# Redesigning a minibinder for a ricin B lectin domain

The target is the ricin B lectin domain-containing protein from Rhizoctonia solani.

Target sequence: MSISDGIYRIFNVGNEKYRLAFYDSDTVKANDSSNVKVEIKNVTSGQQIRFNDSGVNPSTSDWFGYNTNLKPNNRVIQRTNKQGLTGDNLLWAITSAGPEQYSIKVWNGDAAWTLPSNPGNPTDINLEPSGGKPEQLWKIEKA

Starting binder sequence: LEEFLRELKRRFSKEELHDIMFIFYRRARRVFDVYAEITGDKSPDREEEFREIMNRILDKFFRVL

Predicted complex (target, then binder):
């Protein structure tokens, strides 16, 4: 049940106001008002995700990534080219968790996209051990 | 800034306004990067100042929309 290549919007299931948002930041943010789109692309092993900066085709945004050092403050990284992230560190495992609901984990581990409890506005997206909680579930819908 | 954004909101759809926001951001970022390169002033403090200002503007885009 792999997600198809395409352009999507991503919302948090646990806090339905929150969706991905673009900021000039090293990390990927979410806020309660953005309408930004992402590109999801299947590759040999896993998926890549980046902001789809409308008006540019193909997108010029970096692919989202993560550091393999899982301690602490591990977050979804936006400025991956600047940080020299390559290979598996740009790969995600998007797994179905019900109708239009997904878990998004690092490709080579158990860390999942997690909206913080009592999030700021905007907020970073944490990478925390998967526990199936609603803040780790994301609605990914075709844009 | 707010009056300009309100006028844009009257003229353009939400999707168009997000496109305009990306164009504006990318142009401003490029101008800043070029200026830093030309002057040699690449201090972390200047980068932080740019990001703070830009993110305040981007946040207003989101909230006006």
């Amino acid at each position: 049940m792999s997600i198809s290549d395409g352009i999507y919007r991503i919302f948090n299931v646990g806090n339905e106001k929150y969706r991905l948002a673009f900021y000039d930041s090293d990390t990927v943010k979410a806020n309660d008002s953005s309408n930004v789109k992402v590109e999801i692309k299947n590759v040999t092993s896993g998926q890549q995700i980046r902001f789809n900066d409308s008006g540019v085709n193909p997108s010029t945004s970096d692919w989202f990534g993560y550091n393999t050092n899982l301690k602490p403050n591990n977050r979804v990284i936006q400025r991956t080219n600047k940080q020299g992230l390559t290979g598996d560190n740009l790969l995600w495992a998007i797994t179905s968790a019900g109708p239009e609901q997904y878990s998004i984990k690092v490709w080579n581990g158990d860390a999942a996209w997690t909206l913080p409890s009592n999030p700021g506005n905007p907020t970073d997206i944490n990478l925390e051990p998967s526990g199936g909680k609603p803040e780790q579930l994301w609605k990914i819908e075709k844009a | 800034l707010e009056e300009f954004l309100r006028e844009l909101k009257r003229r353009f759809s939400k999707e168009e306004l997000h496109d305009i926001m990306f164009i504006f951001y990318r142009r401003a970022r490029r101008v800043f990067d070029v200026y830093a390169e030309i002057t040699g002033d690449k201090s972390p403090d200047r980068e932080e100042e740019f990001r703070e200002i830009m993110n305040r503007i981007l946040d207003k885009f989101f909230r006006v929309l």

Every structure and binding effect described here is predicted by computation, and none has been measured in a laboratory.

## 1. Binder positions 15, 55 and 62

How should a variant combining p.Glu15Met, p.Asn55His and p.Phe62Trp rank in predicted binding against the starting design, our first incumbent?

Result: Far below it. In the incumbent, Glu15 on helix 2 forms salt bridges with target Arg9 and Lys37. On helix 3, Asn55 hydrogen-bonds to the backbone of target Asp24, and Phe62 rests against target Tyr23 and Ser34. The variant cannot be placed reliably on the target, and no single substitution can be blamed. None is kept.

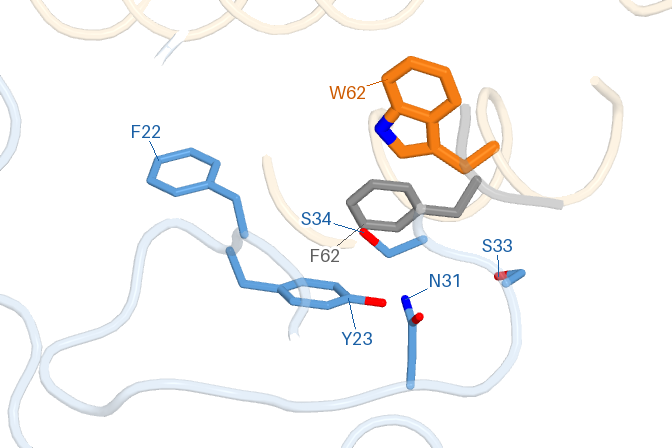
The p.Phe62Trp substitution, overlaid on the incumbent's pose, with the old side chain gray, the new one orange and target residues including Tyr23 and Ser34 blue. Only one of the repeated predictions is pictured each time, with dashes for its possible hydrogen bonds; the text follows the consensus of the predictions, so the two can differ.

## 2. Binder position 51

Is the p.Arg51Tyr variant expected to gain or lose affinity compared with the incumbent?

Result: It loses predicted affinity heavily and is dropped. From helix 3, Arg51 forms salt bridges with target Asp24 and Asp26, despite lying near the target's positive Arg79 and Lys82. Neutral tyrosine cannot replace that charge pairing, which may explain why no dependable bound model emerges.

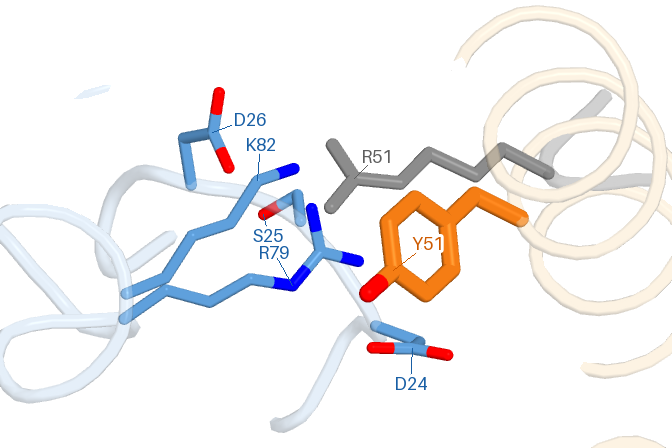
The p.Arg51Tyr substitution beside target Asp24, Asp26, Arg79 and Lys82.

## 3. Binder position 55

Would p.Asn55Leu be a gain or a loss for modelled binding?

Result: A large loss, so asparagine stays. Binder Asn55 nestles against target Tyr23 and Asp24 while hydrogen-bonding to the Asp24 backbone. Leucine is similar in size but has no polar group. The variant's placement is uncertain, though the missing hydrogen bond is a plausible cause.

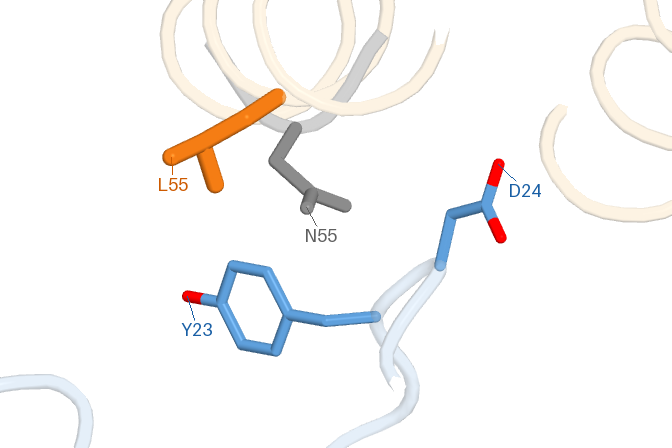
The p.Asn55Leu substitution, overlaid on the incumbent's pose, near target Tyr23 and Asp24.

## 4. Binder position 29

Does the p.Arg29Asn variant show enhanced predicted affinity over the incumbent?

Result: No, greatly diminished, and the incumbent stands. Arg29 reaches from helix 2 to form a salt bridge with target Asp24. With short, uncharged asparagine, the binder finds no convincing position. This suggests that Asp24 needs a positive partner here as well as binder Arg51.

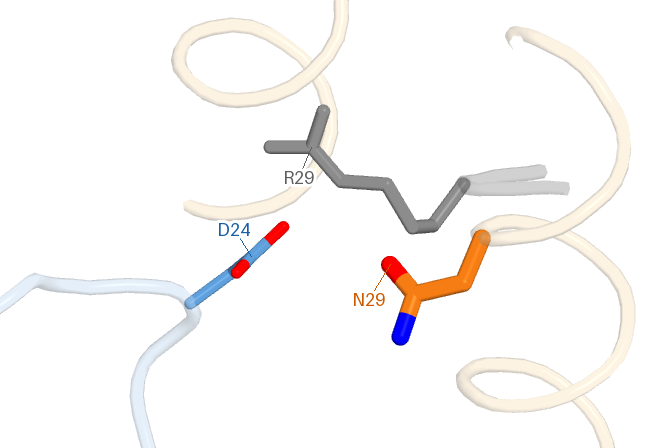
The p.Arg29Asn substitution with target Asp24.

## 5. Binder position 21

Where should the p.Met21Arg variant rank against the incumbent in computed binding?

Result: Far below, and it is discarded. Met21, on helix 2, has no lasting contact with the target, and the variant gives no trustworthy complex, so contacts do not explain the loss. One possibility is that a charge here disturbs the binder's own packing.

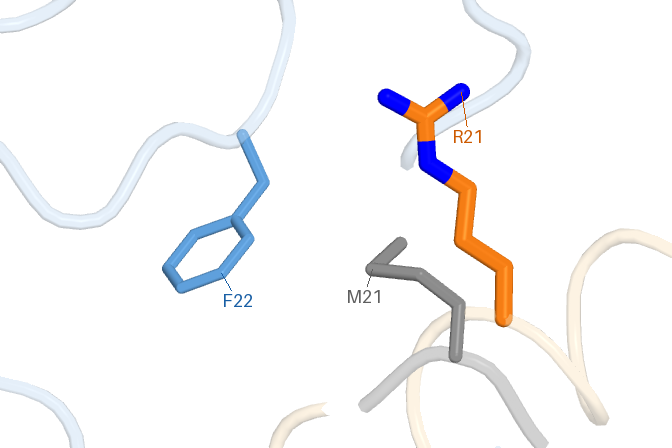
The p.Met21Arg substitution with target Phe22.

## 6. Binder position 22

Does the p.Phe22Asp variant gain or lose predicted affinity relative to the incumbent?

Result: It loses a great deal and is not kept. The binder's Phe22, on helix 2, lies against the target's Phe22, Val36 and Asp53. Aspartate removes the ring and would bring a negative charge toward Asp53. Lost hydrophobic contact and repulsion could both contribute, although the bound arrangement is unresolved.

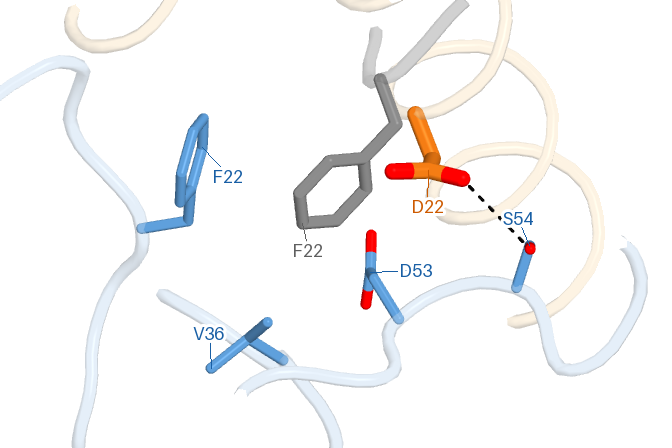
The binder's p.Phe22Asp substitution among target Phe22, Val36, Asp53 and Ser54.

## 7. Binder position 55

Would you expect p.Asn55Tyr to be a gain or a loss for binding?

Result: A large predicted loss, leaving the incumbent in place. Tyrosine can form hydrogen bonds, but its hydroxyl sits much farther out than the asparagine amide. It probably cannot reproduce the close approach to the backbone of target Asp24, and no reliable pose is found.

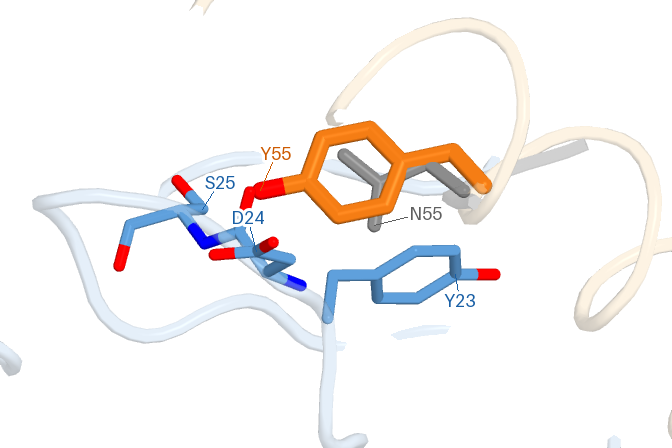
The p.Asn55Tyr substitution, overlaid on the incumbent's pose, near target Tyr23, Asp24 and Ser25.

## 8. Binder positions 50, 51 and 59

Do p.Phe50Asn, p.Arg51Asn and p.Asp59Val together enhance predicted affinity over the incumbent?

Result: No, they sharply diminish it, and all are dropped. On helix 3, Phe50 only grazes target Asp24, Arg51 pairs with target Asp24 and Asp26, and Asp59 hydrogen-bonds to target Tyr23. The new complex is too uncertain to interpret. Losing Arg51 might suffice, given variant 2, but the effects cannot be separated.

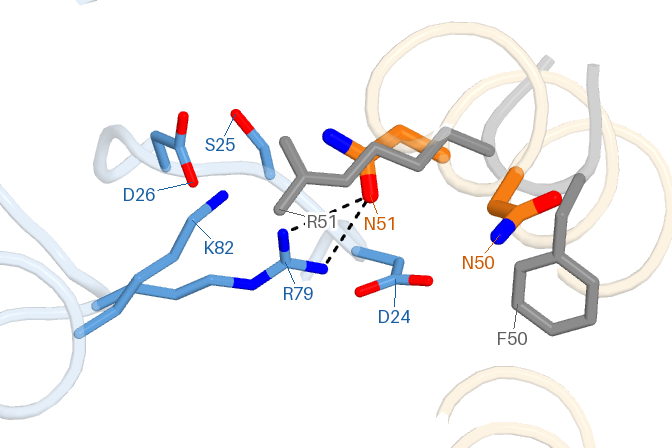
The p.Arg51Asn and p.Phe50Asn substitutions near target Asp24, Ser25 and Asp26.

## 9. Binder position 55

How should the p.Asn55Trp variant be ranked against the incumbent in predicted binding?

Result: Far below, so Asn55 remains. Tryptophan puts a bulky double ring where a small amide meets target Tyr23 and Asp24, and the binder again lacks a credible placement. Since leucine and tyrosine fare similarly, the site seems to need compactness and backbone hydrogen bonding together.

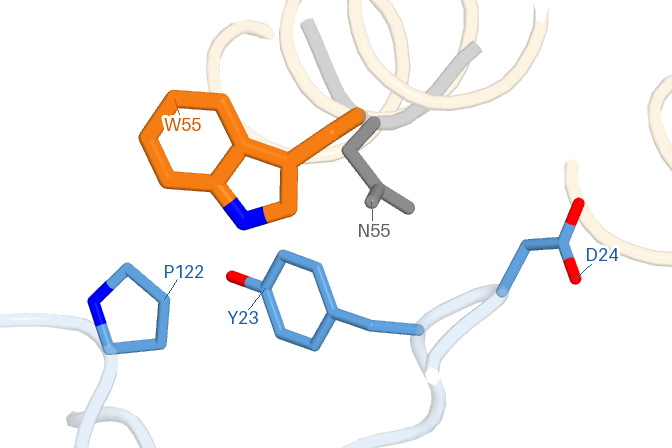
The p.Asn55Trp substitution beside target Tyr23, Asp24 and Pro122.

## 10. Binder position 22

Compared with the incumbent, does the p.Phe22Lys variant gain or lose affinity?

Result: It loses predicted affinity and is set aside. Lysine still touches target Phe22 and Asp53 and adds a salt bridge to Asp53, but gives up the ring's contact with target Val36, which binder His18 now meets. The favorable charge may explain why the loss is milder than with aspartate, yet the hydrophobic ring does better than either.

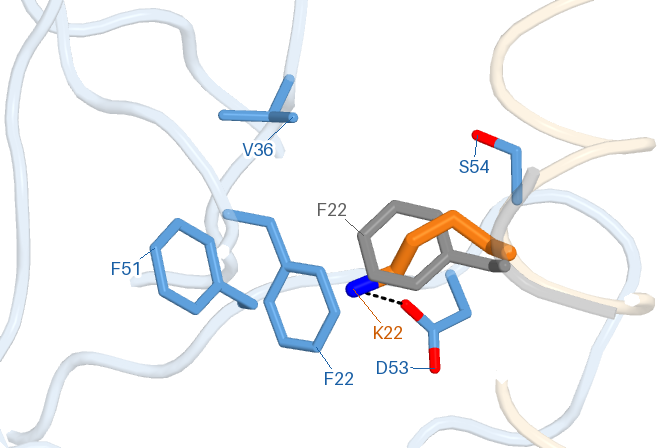
The binder's p.Phe22Lys substitution among target Phe22, Val36 and Asp53.

## 11. Binder position 63

Is p.Arg63Ile a gain or a loss for computed binding?

Result: A loss, so arginine is retained. Arg63, late in helix 3, hydrogen-bonds to the backbone of target Asn121, whereas the shorter, nonpolar isoleucine makes no persistent contact. The hydrogen bond from binder Asp19 to target Ser54 also disappears, so the cost may extend beyond the substituted site.

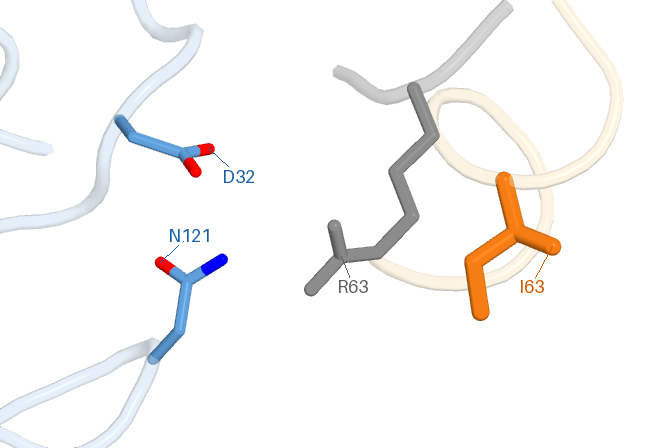
The p.Arg63Ile substitution with target Asp32 and Asn121.

## 12. Binder position 62

Does the p.Phe62Tyr variant show enhanced modelled affinity over the incumbent?

Result: Yes, enhanced, and it becomes the incumbent. Tyrosine preserves the ring's contacts with target Tyr23 and Ser34, extends them to target Ala21, Phe22 and Val36, and hydrogen-bonds to the backbone of that Phe22. The added hydroxyl probably anchors the ring by satisfying a backbone polar group without sacrificing aromatic packing.

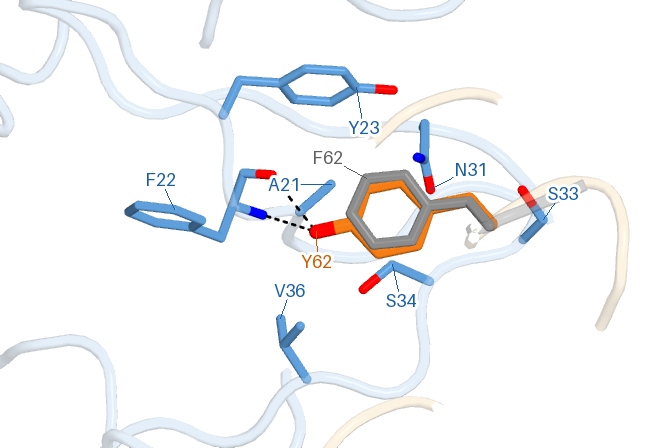
The p.Phe62Tyr substitution among target Ala21, Phe22, Tyr23, Ser34 and Val36.

## 13. Binder position 15

Where does the p.Glu15Asp variant rank in predicted binding against the new incumbent?

Result: About level, so Glu15 stays. The shorter aspartate keeps the salt bridge to target Arg9 but loses the one to target Lys37, and binder Phe22 loses contact with target Ser54. Neither lost interaction appears to contribute much.

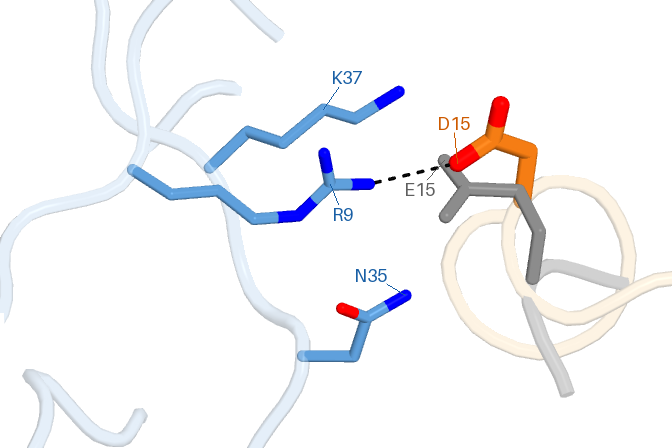
The p.Glu15Asp substitution near target Arg9, Asn35 and Lys37.

## 14. Binder positions 31, 38 and 65

Does a variant with p.Val31Gly, p.Ile38Leu and p.Leu65Val gain or lose affinity compared with the incumbent?

Result: It gains predicted affinity, and all three substitutions carry forward. Positions 31 and 38 on helix 2 make no stable target contact before or after. The terminal Leu65 brushes target Ser33, while valine has no consistent partner. Elsewhere, binder Lys14 gains contact with target Asn35, and binder Tyr25 loses its hydrogen bond to target Arg79. These shifts do not clearly explain the gain, and no substitution can take sole credit.

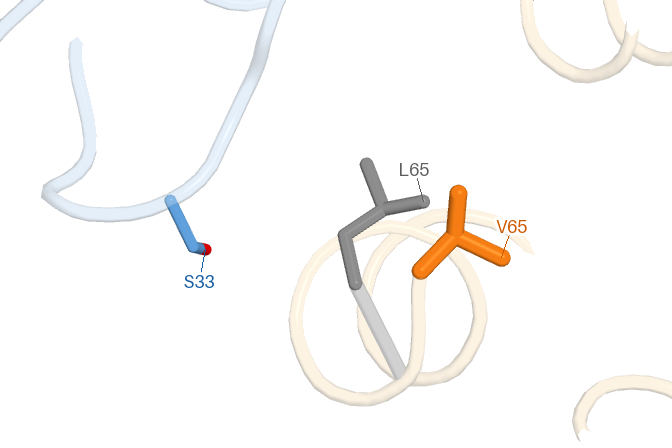
The p.Leu65Val substitution with target Ser33.

## 15. Binder position 56

Would p.Arg56Pro be a gain or a loss for predicted binding?

Result: A loss, and the incumbent holds. Neither residue engages the target steadily. New contacts even appear: binder Glu47 pairs with target Arg79, while binder Phe50 meets target Asp24 and binder Arg51 hydrogen-bonds to that aspartate's backbone. The likelier cause is strain within helix 3, since proline lacks the backbone amide hydrogen that a helix relies on.

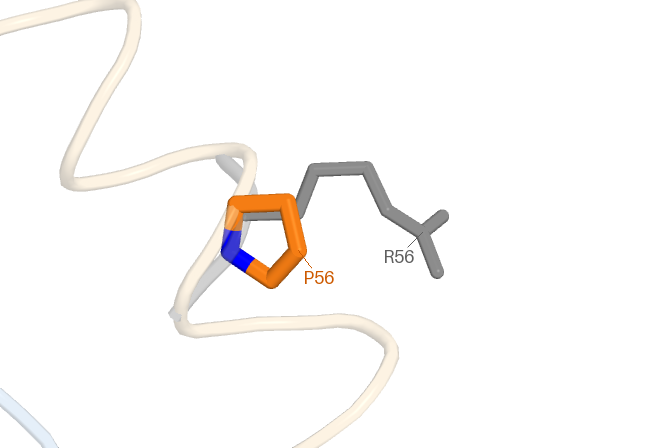
The p.Arg56Pro substitution, with no target residue near enough to show.

## 16. Binder position 18

Is the p.His18Tyr variant predicted to have enhanced affinity over the incumbent?

Result: Yes, enhanced, and it takes over as incumbent. His18, on helix 2, touches target Asn35 and hydrogen-bonds to its backbone. Tyrosine does the same and also reaches target Val36, while binder Arg51 gains contact with target Ser25. The larger ring plausibly helps by covering more nonpolar surface.

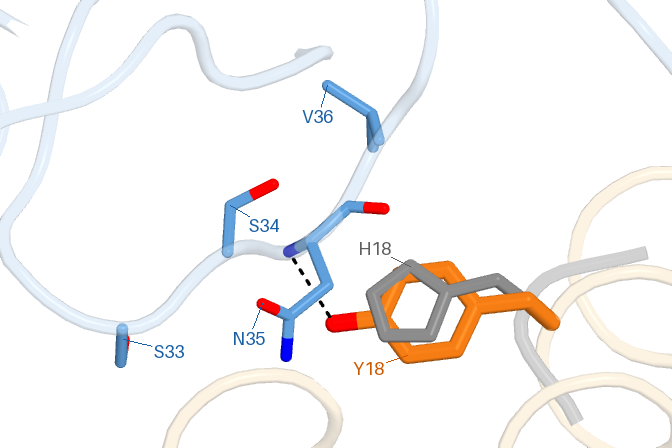
The p.His18Tyr substitution beside target Ser33, Ser34, Asn35 and Val36.

## 17. Binder position 60

How should the p.Lys60Thr variant rank against the incumbent in modelled binding?

Result: Roughly level, and it is not adopted. Neither side chain at this helix 3 position maintains a target contact. Binder Ile23 gains contact with target Val56, and binder Glu47 no longer sits close to the like-charged target Asp24. However, binder Asp19 and Arg26 lose their respective hydrogen bonds to target Ser54 and Thr60. These changes may cancel or simply be minor.

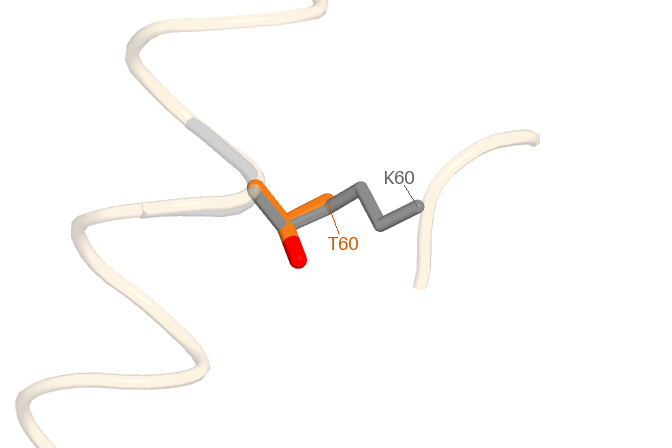
The p.Lys60Thr substitution, with no target residue within drawing range.

## 18. Binder position 18

Should the p.Tyr18Thr variant gain or lose affinity relative to the incumbent?

Result: It loses predicted affinity, so tyrosine stays. Threonine still meets target Val36 but gives up both the packing and the backbone hydrogen bond at target Asn35, probably because it is too short. Binder Tyr62 trades target Ser33 for Ala21, and binder Asp19 and Arg26 no longer press against target Ser54 and Asp53, respectively.

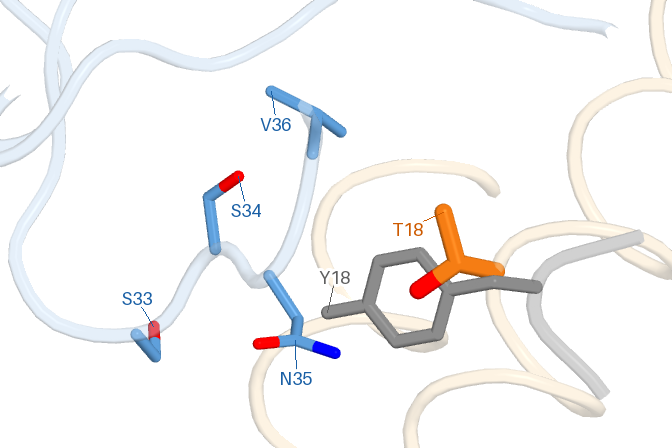
The p.Tyr18Thr substitution beside target Ser34, Asn35 and Val36.

## 19. Binder positions 12, 15 and 39

Would p.Phe12Tyr, p.Glu15Asp and p.Thr39Ile together be a gain or a loss for computed binding?

Result: Neither one, and the incumbent remains. Position 12, in a loop, and position 39, on helix 2, have no regular target partner in either design. Asp15 merely skims target Arg9, whereas Glu15 bridges to Arg9 and Lys37, and binder Arg26 loses its hydrogen bond to target Thr60. As in variant 13, the charge pairing at position 15 looks forgiving, although the other substitutions could be compensating.

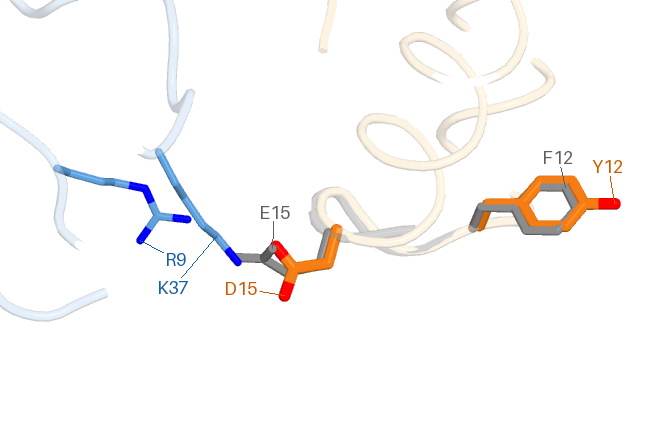
The p.Glu15Asp and p.Phe12Tyr substitutions with target Arg9 and Lys37.

## The resulting design

The best design is variant 16, which carries p.His18Tyr, p.Val31Gly, p.Ile38Leu, p.Phe62Tyr and p.Leu65Val. Its predicted binding is far better than that of the starting design, and its interface is modelled with confidence.

Final binder sequence: LEEFLRELKRRFSKEELYDIMFIFYRRARRGFDVYAELTGDKSPDREEEFREIMNRILDKFYRVV

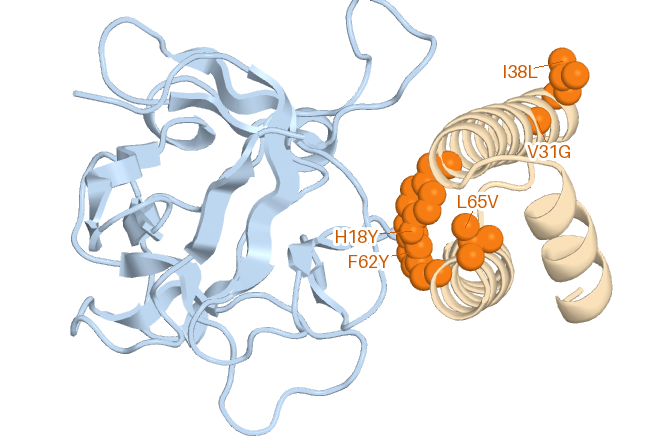
The whole final complex, with the target pale blue, the binder pale orange and the side chains that differ from the start as orange spheres.

## What this target wants from a binder

The predictions favor a binder that surrounds target Asp24 with polar partners: arginines at binder positions 29 and 51, the latter also reaching target Asp26, and a compact asparagine at 55 for the backbone hydrogen bond. Beside this cluster, they favor aromatic rings around target Phe22 and Val36. Phenylalanine suits binder position 22, while tyrosines at 18 and 62 combine packing with hydrogen bonds to the target backbone.

Binder Asp19, Tyr25, Arg26, Leu58 and Asp59 also line the modelled interface, but their preferences are untested. Position 15 accepts either acidic residue. Met21 and Arg63 are worth keeping, although neither shows a steady target contact in the final model.

The predictions disfavor neutral replacements at binder positions 29 and 51, hydrophobic or bulky residues at 55, arginine at 21, a charge at 22, a short side chain such as threonine at 18, and proline at 56 within helix 3.